Mutating a minibinder against a Verrucomicrobiota thioesterase family protein

The target was a thioesterase family protein from Verrucomicrobiota.

Target sequence: MIESTCEIRVRYAETDKMGFVYHSNYFIWFEAARVQMLDELGLPYTEIEANGLMLPLIECSAKFSRPARFDDRVKIHLSIPEKPRLRLKVHYKVTCKEVHLAEGFTQHVFVDLEGRPAKPPASFMALVNKLF

Starting minibinder: GRMSSEDVRRLFSRQFGYAYRVLRRRGVDVDAVLAVLREVFSDRPVKEIHIVFDFNGNLRIRVSDDNSEEEYTFSN

A model of the two together, with the target as the first chain:
């Protein structure tokens, strides 16, 4: 199982006139958490791309329970509970001061530069095999 | 504030860049997709958002609140 926690301090630019975070920004936070997780694993996204592969998002979902507001210190709890194979499914839970704000998931597939489905990099699979 | 059309396009092309390129290449009305996303991502009171892109070139956007659910399908 892979787990990672990303911390975000909510900025004015991320909020509407009522002070609530726009829903689109949650997906940006999910991306930030994924980038951080890949860095922590030693497989930064830029190295995946340098090896001629991309990891596009093909599905996302978010459920919103309570709003995040300006200046909240938000934690994005990322997990990958199932061993990735052809697809990578990533789960997110968003909290502030241990209160649940939102949850969601994204799903990704490795593709080559022509956009065709491709096998994950061998380095990725070697790491995944150790962690699962 | 609502997101501008340019802001929504930039967000979608960054988050769903692969889907964005495939939809454009297949002649799907991307402006219609962006119009839906602009409404969904603005300050609308939404409880759940679900977006799926398949490799057949279909994009499905489901959005719901406490009382209703809407679904938009874009395909060529």
């Amino acid at each position: 199982m892979i787990e990672s926690t990303c911390e975000i301090r909510v900025r004015y630019a991320e909020t509407d006139k009522m002070g609530f975070v726009y829903h689109s920004n949650y997906f940006i936070w999910f991306e930030a958490a994924r980038v951080q997780m890949l860095d922590e694993l030693g497989l930064p996204y830029t190295e995946i791309e340098a090896n001629g592969l991309m990891l596009p998002l093909i599905e996302c979902s978010a459920k919103f329970s309570r709003p995040a507001r300006f200046d909240d210190r938000v934690k994005i709890h990322l997990s990958i509970p199932e061993k990735p194979r052809l697809r990578l499914k990533v789960h997110y839970k968003v909290t502030c001061k241990e209160v649940h704000l939102a949850e969601g998931f994204t799903q990704h597939v490795f593709v080559d530069l022509e956009g065709r489905p491709a096998k994950p990099p061998a380095s990725f699979m070697a790491l995944v095999n150790k962690l699962f | 504030g609502r997101m501008s059309s340019e802001d929504v396009r930039r967000l979608f092309s960054r988050q769903f860049g692969y889907a964005y390129r495939v939809l454009r290449r297949r002649g799907v009305d991307v402006d219609a997709v962006l119009a839906v996303l602009r409404e969904v991502f603005s300050d609308r009171p939404v409880k759940e958002i679900h977006i799926v892109f398949d490799f057949n070139g279909n994009l499905r956007i489901r959005v719901s609140d406490d009382n209703s659910e809407e679904e938009y399908t874009f395909s060529n």

Nothing was tested at the bench, so every structure and every change in binding described here is a computed prediction.

The first mutant combined G1→E and I51→A. In the starting binder, which served as the reference, G1 only grazed target Y22, while I51, on the first strand, lay against target C60 and shared a backbone hydrogen bond with it. Predicted affinity was lower than the reference's. E1 reached target K17 and Y22, and A51 kept the backbone bond but lost the packing. Alanine was probably too small to fill that space, though the glutamate may have contributed.

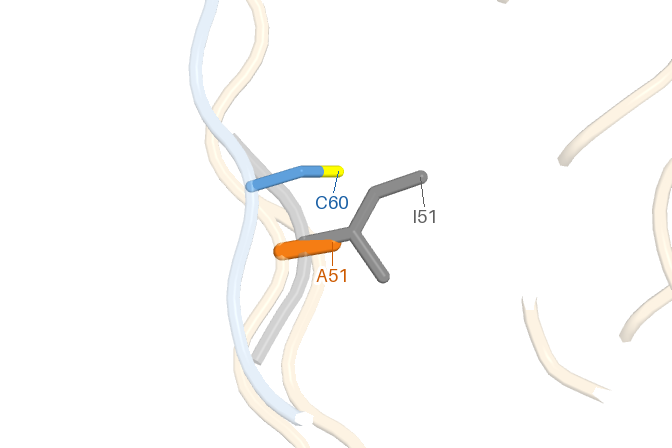
I51→A beside target C60, with the old side chain in gray, the new one in orange and the target in blue. Only one of the repeated predictions is pictured each time, with dashes for its possible hydrogen bonds; the text goes by what most predictions agree on, which may be fewer bonds.

Next came F41→H and V52→H. F41, in the binder's third helix, rested on target S24 and F27, and V52, on the strand, touched target E59. With both histidines in place, predicted binding fell sharply. H52 still met E59, while H41 hydrogen-bonded to target H23 and S24 but left F27. Binder Q15 and F55 lost contacts too. The new polar bonds apparently could not make up for those losses.

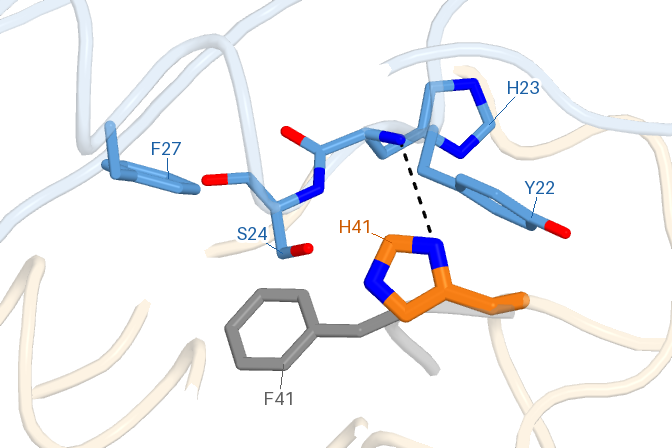
F41→H with target Y22, H23, S24 and F27.

K47→M and H50→S both altered the strand. K47 paired with the backbone of target F64, and H50 leaned on target E59 and S61, hydrogen-bonding to the former. In terms of predicted binding, this was a step backward. M47 preserved the pairing, but S50 hardly reached the target, suggesting that serine was too short to engage E59.

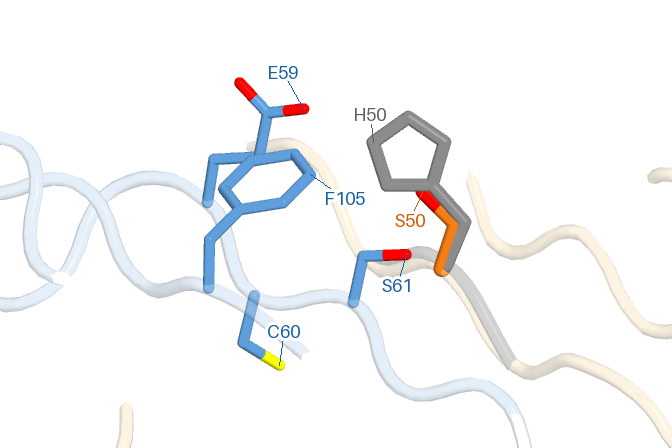
H50→S with target E59, C60, S61 and F105.

Another strand mutant joined E48→H with H50→N. E48 lay against target K63, and H50 made the bond to target E59. Given these mutations, the mutant was expected to bind better than the reference, and it took over that role. H48 kept the K63 contact and hydrogen-bonded to target S61, while N50 bonded to E59 and the backbone of target C60. Binder R44 also gained a salt bridge to target D16. Both new side chains seemed well sized for the polar groups along the target's strand, though neither was tested alone.

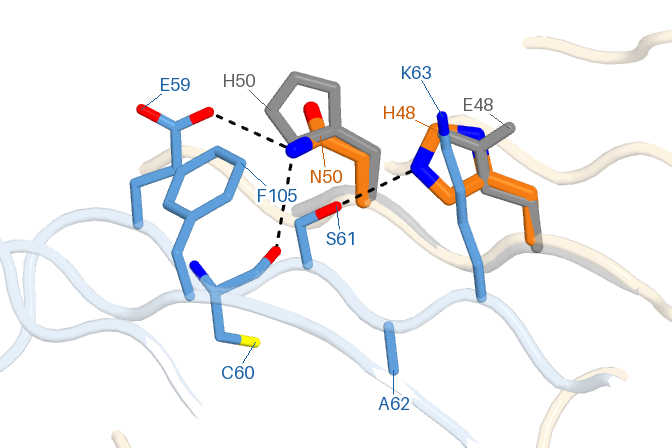
H50→N and E48→H along target residues E59 to K63.

F16→E was paired with K47→R. The binder's loop residue F16 covered target L57 and C60, and K47 held the backbone of target F64. Computed affinity came out below the reference's. R47 retained the backbone bond, but E16 found no lasting partner, and binder Q15 moved from target E31 to target E49. A carboxylate was probably a poor substitute for a ring on that hydrophobic patch.

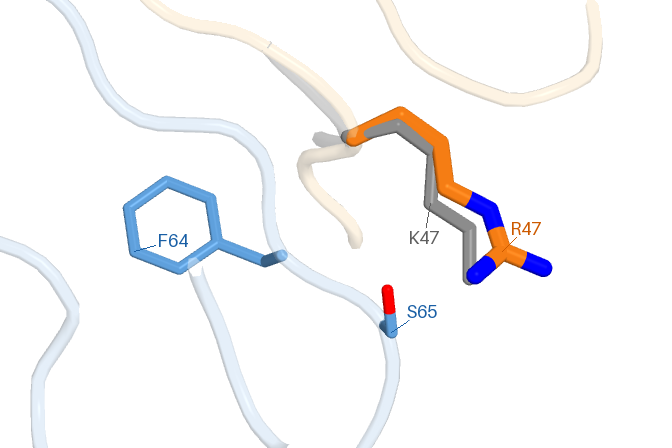
K47→R with target F64 and S65.

D43→N and R44→Y changed the loop before the strand. D43 skimmed target H23, while R44 bridged to target D16 and rested on target F20. With these in place, modelled binding stayed about level, and the reference was kept. Y44 still touched F20 without the salt bridge, and N43 made a backbone hydrogen bond to H23. The gain may have offset the loss.

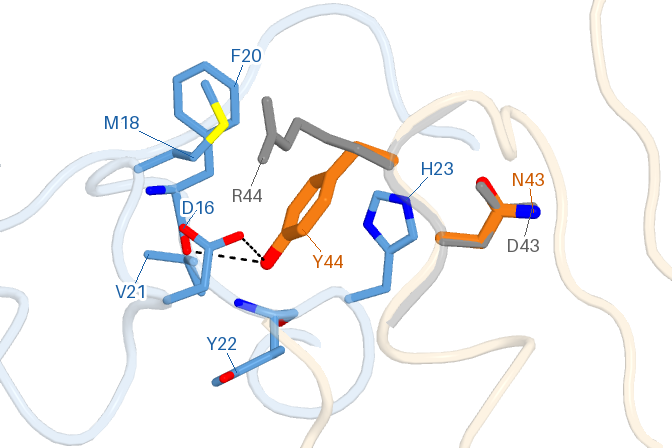
R44→Y and D43→N near target D16, F20 and H23.

Three helix mutations followed: L11→T, R38→Q and F41→W. L11 touched target S24 and I28, R38 had no stable contact, and F41 sat on target S24 and F27 while bonding to the backbone of target H23. For predicted binding, the trio was an improvement, and this mutant became the reference. T11 kept I28, Q38 stayed clear of the target, and W41 kept the backbone bond while packing against H23 and S24. Binder S42 settled onto target Y22. The broader indole plausibly fitted this surface better, but the credit belonged to the set.

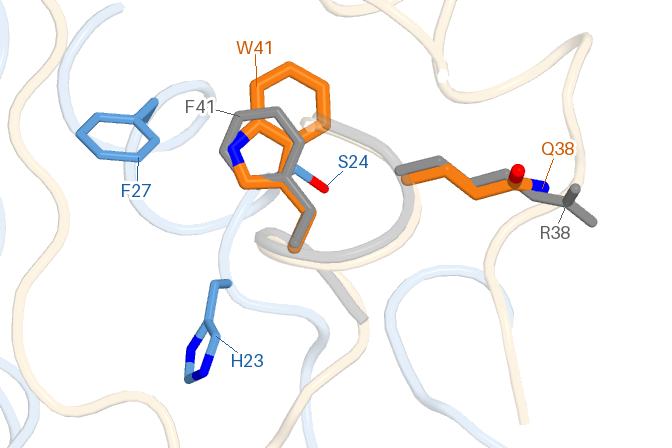
F41→W and R38→Q, shown with target H23, S24 and F27.

The next mutant carried G1→D, I49→P and V52→I. G1's backbone bonded to target Y22, I49 nestled among target H23, F27 and F64, and V52 touched target E59. The mutant was expected to fall far short of the reference in binding. Of those three rings, P49 retained only F27. D1 gained contacts but sat near the like charge of target D16, and I52 still met E59. Lost packing, proline's poor fit in strands and charge repulsion could all have mattered.

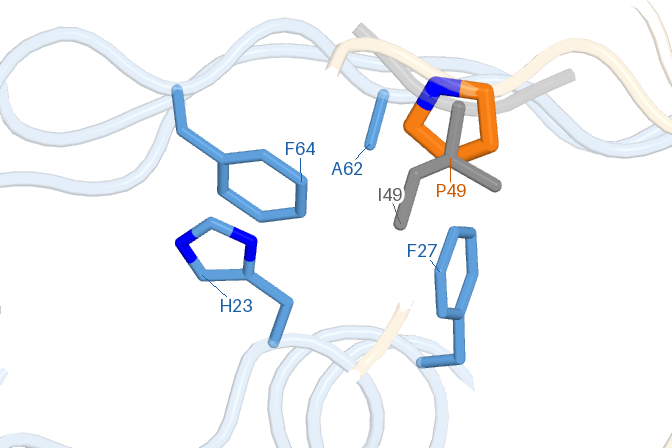
I49→P with target H23, F27, A62 and F64.

R44→F and V46→Y put rings into the loop before the strand. R44 engaged target D16 and F20, and V46 held target H23 through packing and a backbone bond. Predicted affinity was much lower than the reference's. F44 kept only F20, Y46 merely brushed target H23 and F64, and binder W41 stopped packing against H23. Since tyrosine had been tolerated at position 44 earlier, the bulk at 46 was the likelier culprit.

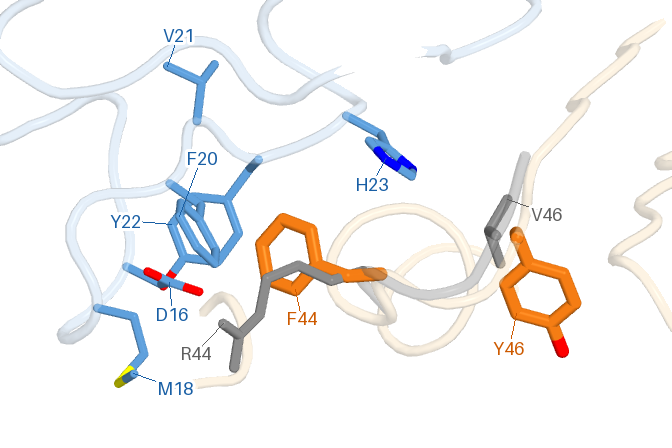
R44→F and V46→Y near target D16, F20 and H23.

V52→H returned alongside F53→W. V52 touched target E59, and its strand neighbor F53 paired with the backbone of target I58. With the two in place, computed binding dropped steeply. Both contacts survived, and W53 even added packing against I58, but binder Y18 lost its hold on target G115. The larger side chains may have displaced the binder's second helix.

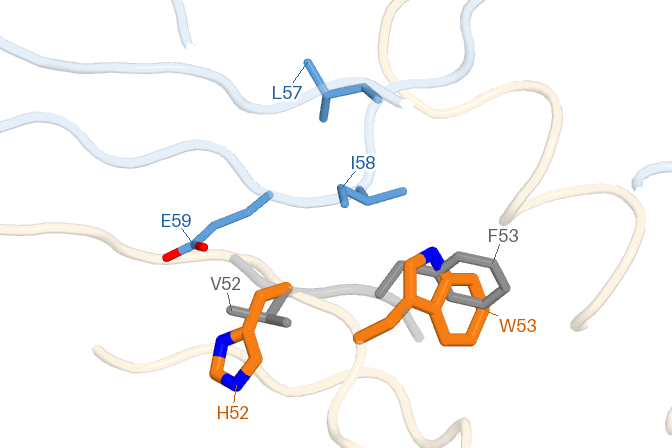
V52→H and F53→W with target L57, I58 and E59.

F53→W was also tried with Q15→F and S42→T. Q15, in the first helix, touched target I28 and hydrogen-bonded to target E31, S42 lay on target Y22, and F53 paired with target I58. In predicted binding, this was a long step backward. F15 packed against target F27 and I28, T42 and W53 kept the old contacts, and binder W41 lost its packing on target H23. The contacts offered no clear cause, though two poor results cast suspicion on W53.

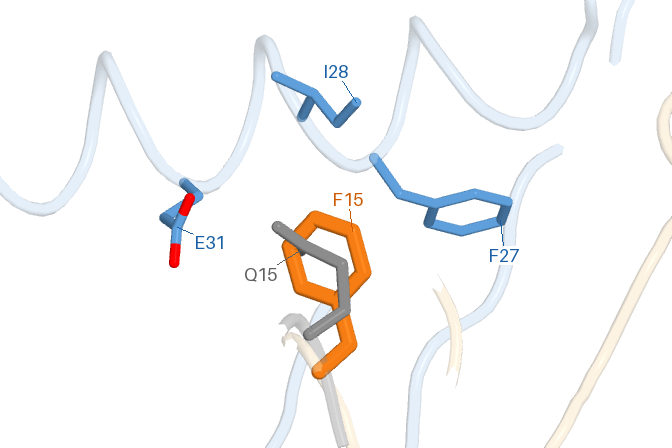
Q15→F with target F27, I28 and E31.

M3→V, K47→E and F53→R came together. M3, near the binder's N-terminus, covered target Y22 and S24, while K47 and F53 paired with target F64 and I58. Given these changes, the mutant was expected to bind far more weakly than the reference. Both pairings held, but V3 lost S24, and binder Q15, S42 and N50 each shed a contact. Changing the charge at both ends of the strand may have unsettled its surroundings.

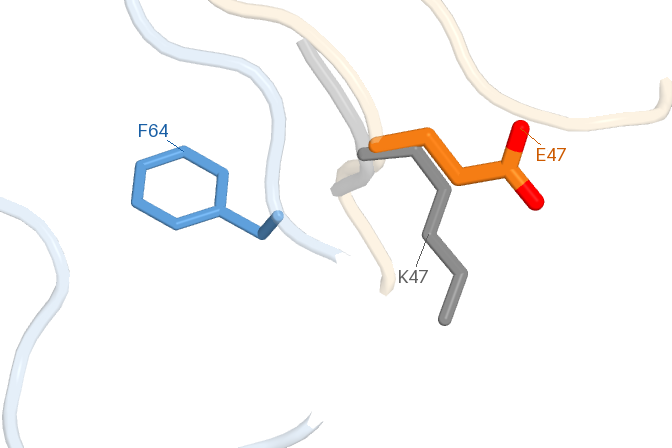
K47→E beside target F64.

S42→V and D43→Y sat where the third helix ran into the loop. S42 touched target Y22, and D43's backbone bonded to target H23. Modelled affinity was lower than the reference's. V42 stayed on Y22, but Y43 made no persistent contact, and binder R44 let go of target D16 and F20. The bulkier pair probably shifted the loop.

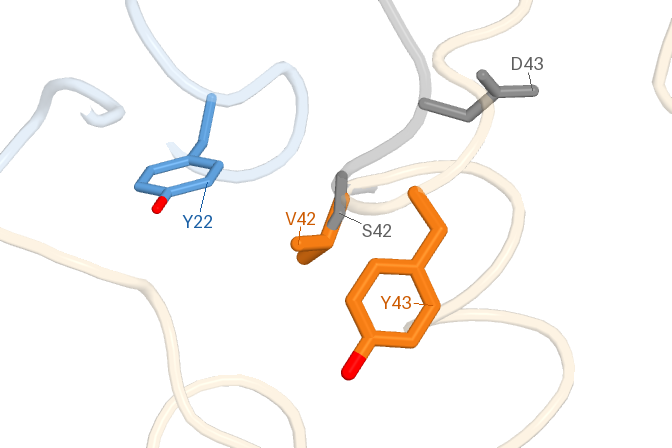
S42→V and D43→Y with target Y22.

R2→E and K47→D turned two positive charges negative. R2 only glanced off target Y22, and K47 paired with target F64. With both acids in place, predicted binding fell. The contacts were essentially unchanged and did not explain why. Longer-range repulsion from the target's acidic residues, or aspartate's low preference for strands, might have been responsible.

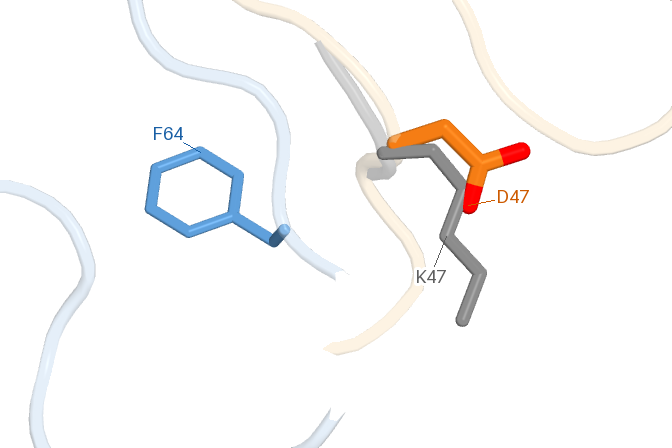
K47→D beside target F64.

Y18→L was combined with V52→H. Y18, in the second helix, lay on target P56 and G115 and hydrogen-bonded to the G115 backbone, while V52 touched target E59. In terms of computed binding, the pair lost ground to the reference. H52 stayed on E59, but L18 kept only P56, presumably lacking tyrosine's reach and hydroxyl. Histidine at 52 had appeared only in losing mutants, so it may have shared the blame.

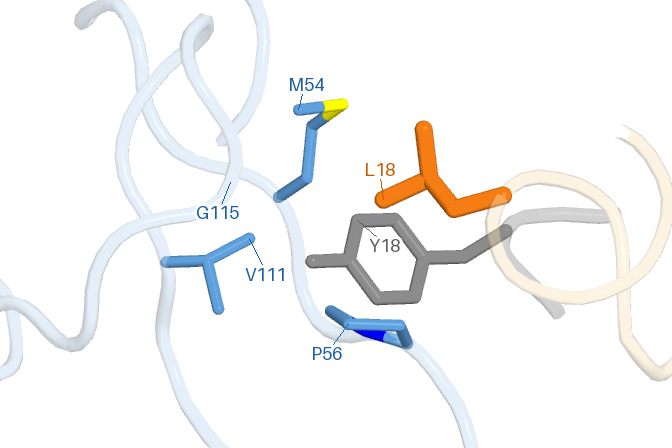
Y18→L with target M54, P56, V111 and G115.

Then came M3→P and Q15→L. M3 rested on target Y22 and S24, and Q15 on target I28 and E31. The mutant was expected to fall short of the reference in binding. L15 packed against target F27 and I28, and binder R14 formed a salt bridge with E31. However, P3 lost S24, and binder W41 lost both its packing and its backbone bond with target H23. Proline may have disturbed that corner of the interface.

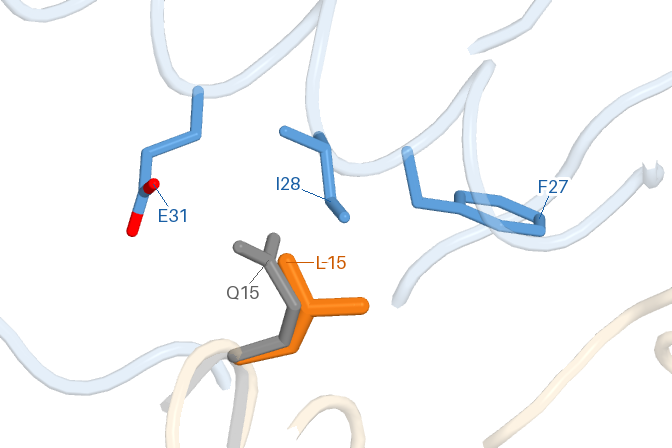
Q15→L with target F27, I28 and E31.

Q15→L appeared again with S5→M, also in the first helix. S5 had no regular target partner, and Q15 touched target I28 and bonded to target E31. Predicted affinity was higher, and this mutant became the reference. M5 stayed off the target, L15 again met target F27 and I28, and binder R14 again bridged to E31, this time with binder W41 undisturbed. Leucine probably suited the hydrophobic patch, with P3 masking the benefit before, although methionine could also have helped by stabilizing the helix.

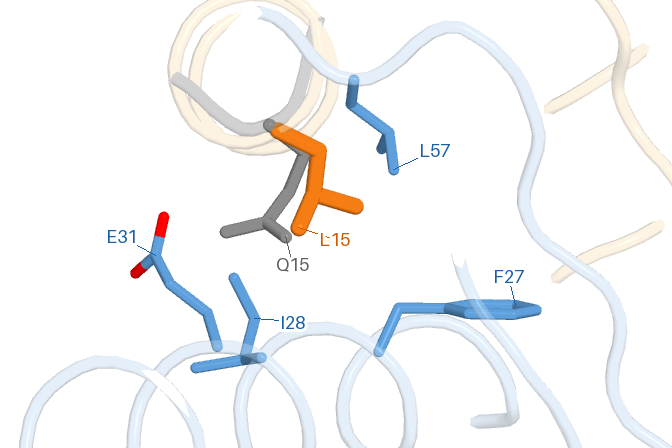
Q15→L with target F27, I28, E31 and L57.

M3→R, R21→H and I49→G were made together. M3 covered target Y22 and S24, R21 in the second helix grazed target M54, and I49 sat among target H23, F27 and F64. With all three in place, predicted binding plunged. The binder could not be placed reliably on the target, so no new contacts could be read. Stripping away the I49 side chain was a plausible cause, in line with the earlier proline mutant.

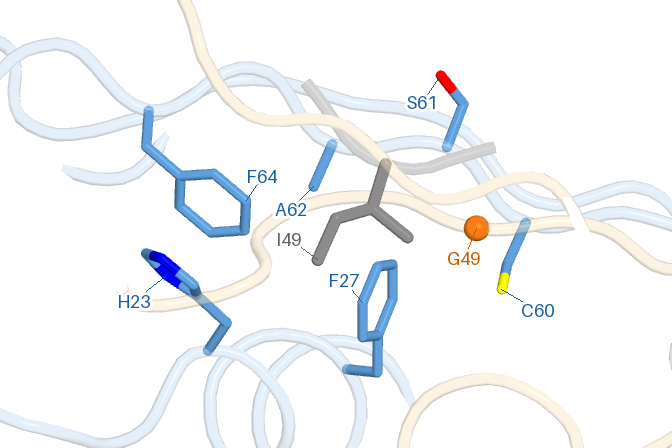
I49→G, overlaid on the reference's pose, with target H23, F27, A62 and F64.

E6→R and V52→K added positive charge. E6, in the first helix, had no settled contact, and V52 touched target E59. For predicted binding, the pair was neither a gain nor a loss, and the reference stayed. R6 remained off the target, K52 lay against E59 without forming a salt bridge, and binder N50 lost its bond to target C60. Simply placing an opposite charge nearby was apparently not enough.

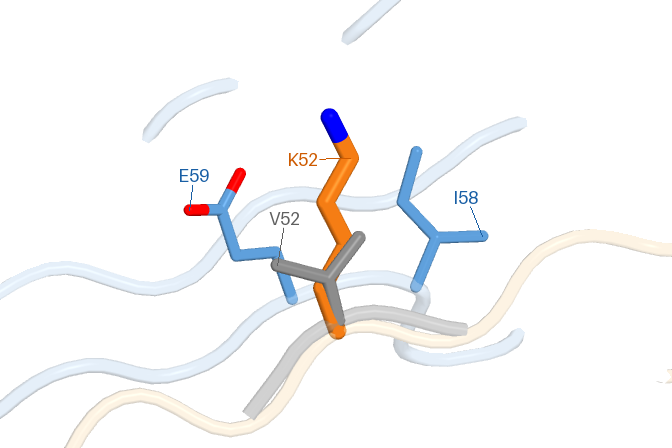
V52→K with target I58 and E59.

The best design overall carried S5→M, L11→T, Q15→L, R38→Q, F41→W, E48→H and H50→N. It was predicted to bind far better than the starting binder, with a confidently modelled interface.

Final sequence: GRMSMEDVRRTFSRLFGYAYRVLRRRGVDVDAVLAVLQEVWSDRPVKHINIVFDFNGNLRIRVSDDNSEEEYTFSN

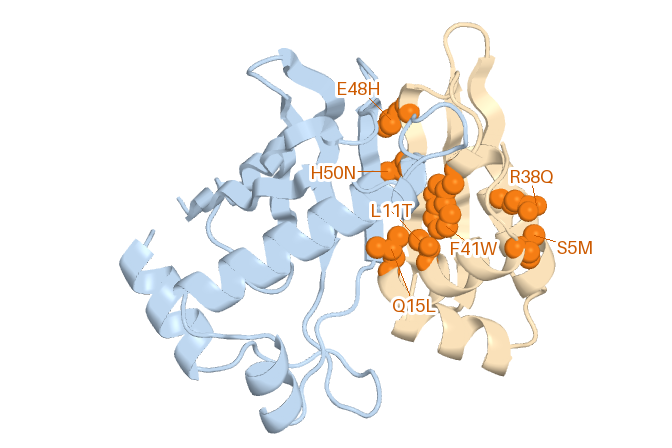
The final complex, with the target in pale blue, the binder in pale orange and side chains that differ from the start as orange spheres.

Against this target, the predictions favored a binder strand, residues 47 to 53, paired backbone to backbone with target I58 to F64. It did best with substantial hydrophobic side chains at 49, among target H23, F27 and F64, and at 51, against target C60. Positions 48 and 50 suited polar side chains able to hydrogen-bond to target S61 and E59.

Around the strand, the favored design placed W41 on target H23 and S24, a compact V46 on H23, and M3 on target Y22 and S24. Binder L15 covered target F27 and I28, leaving target E31 to binder R14. Aromatic residues filled out the interface, with binder F16 on target L57 and C60, binder Y18 on target M54, P56 and G115, and binder F55 on target I58, V109 and V111.

The predictions disfavored mutants that shrank binder positions 18 or 51, put serine at 50, or placed proline or glycine at 49. They also went against rings at 43 or 46, histidine at 41 or 52, glutamate at 16, and the replacements tried for M3, K47 and F53. Because mutations always came in groups, these cautions applied most firmly to the combinations tried.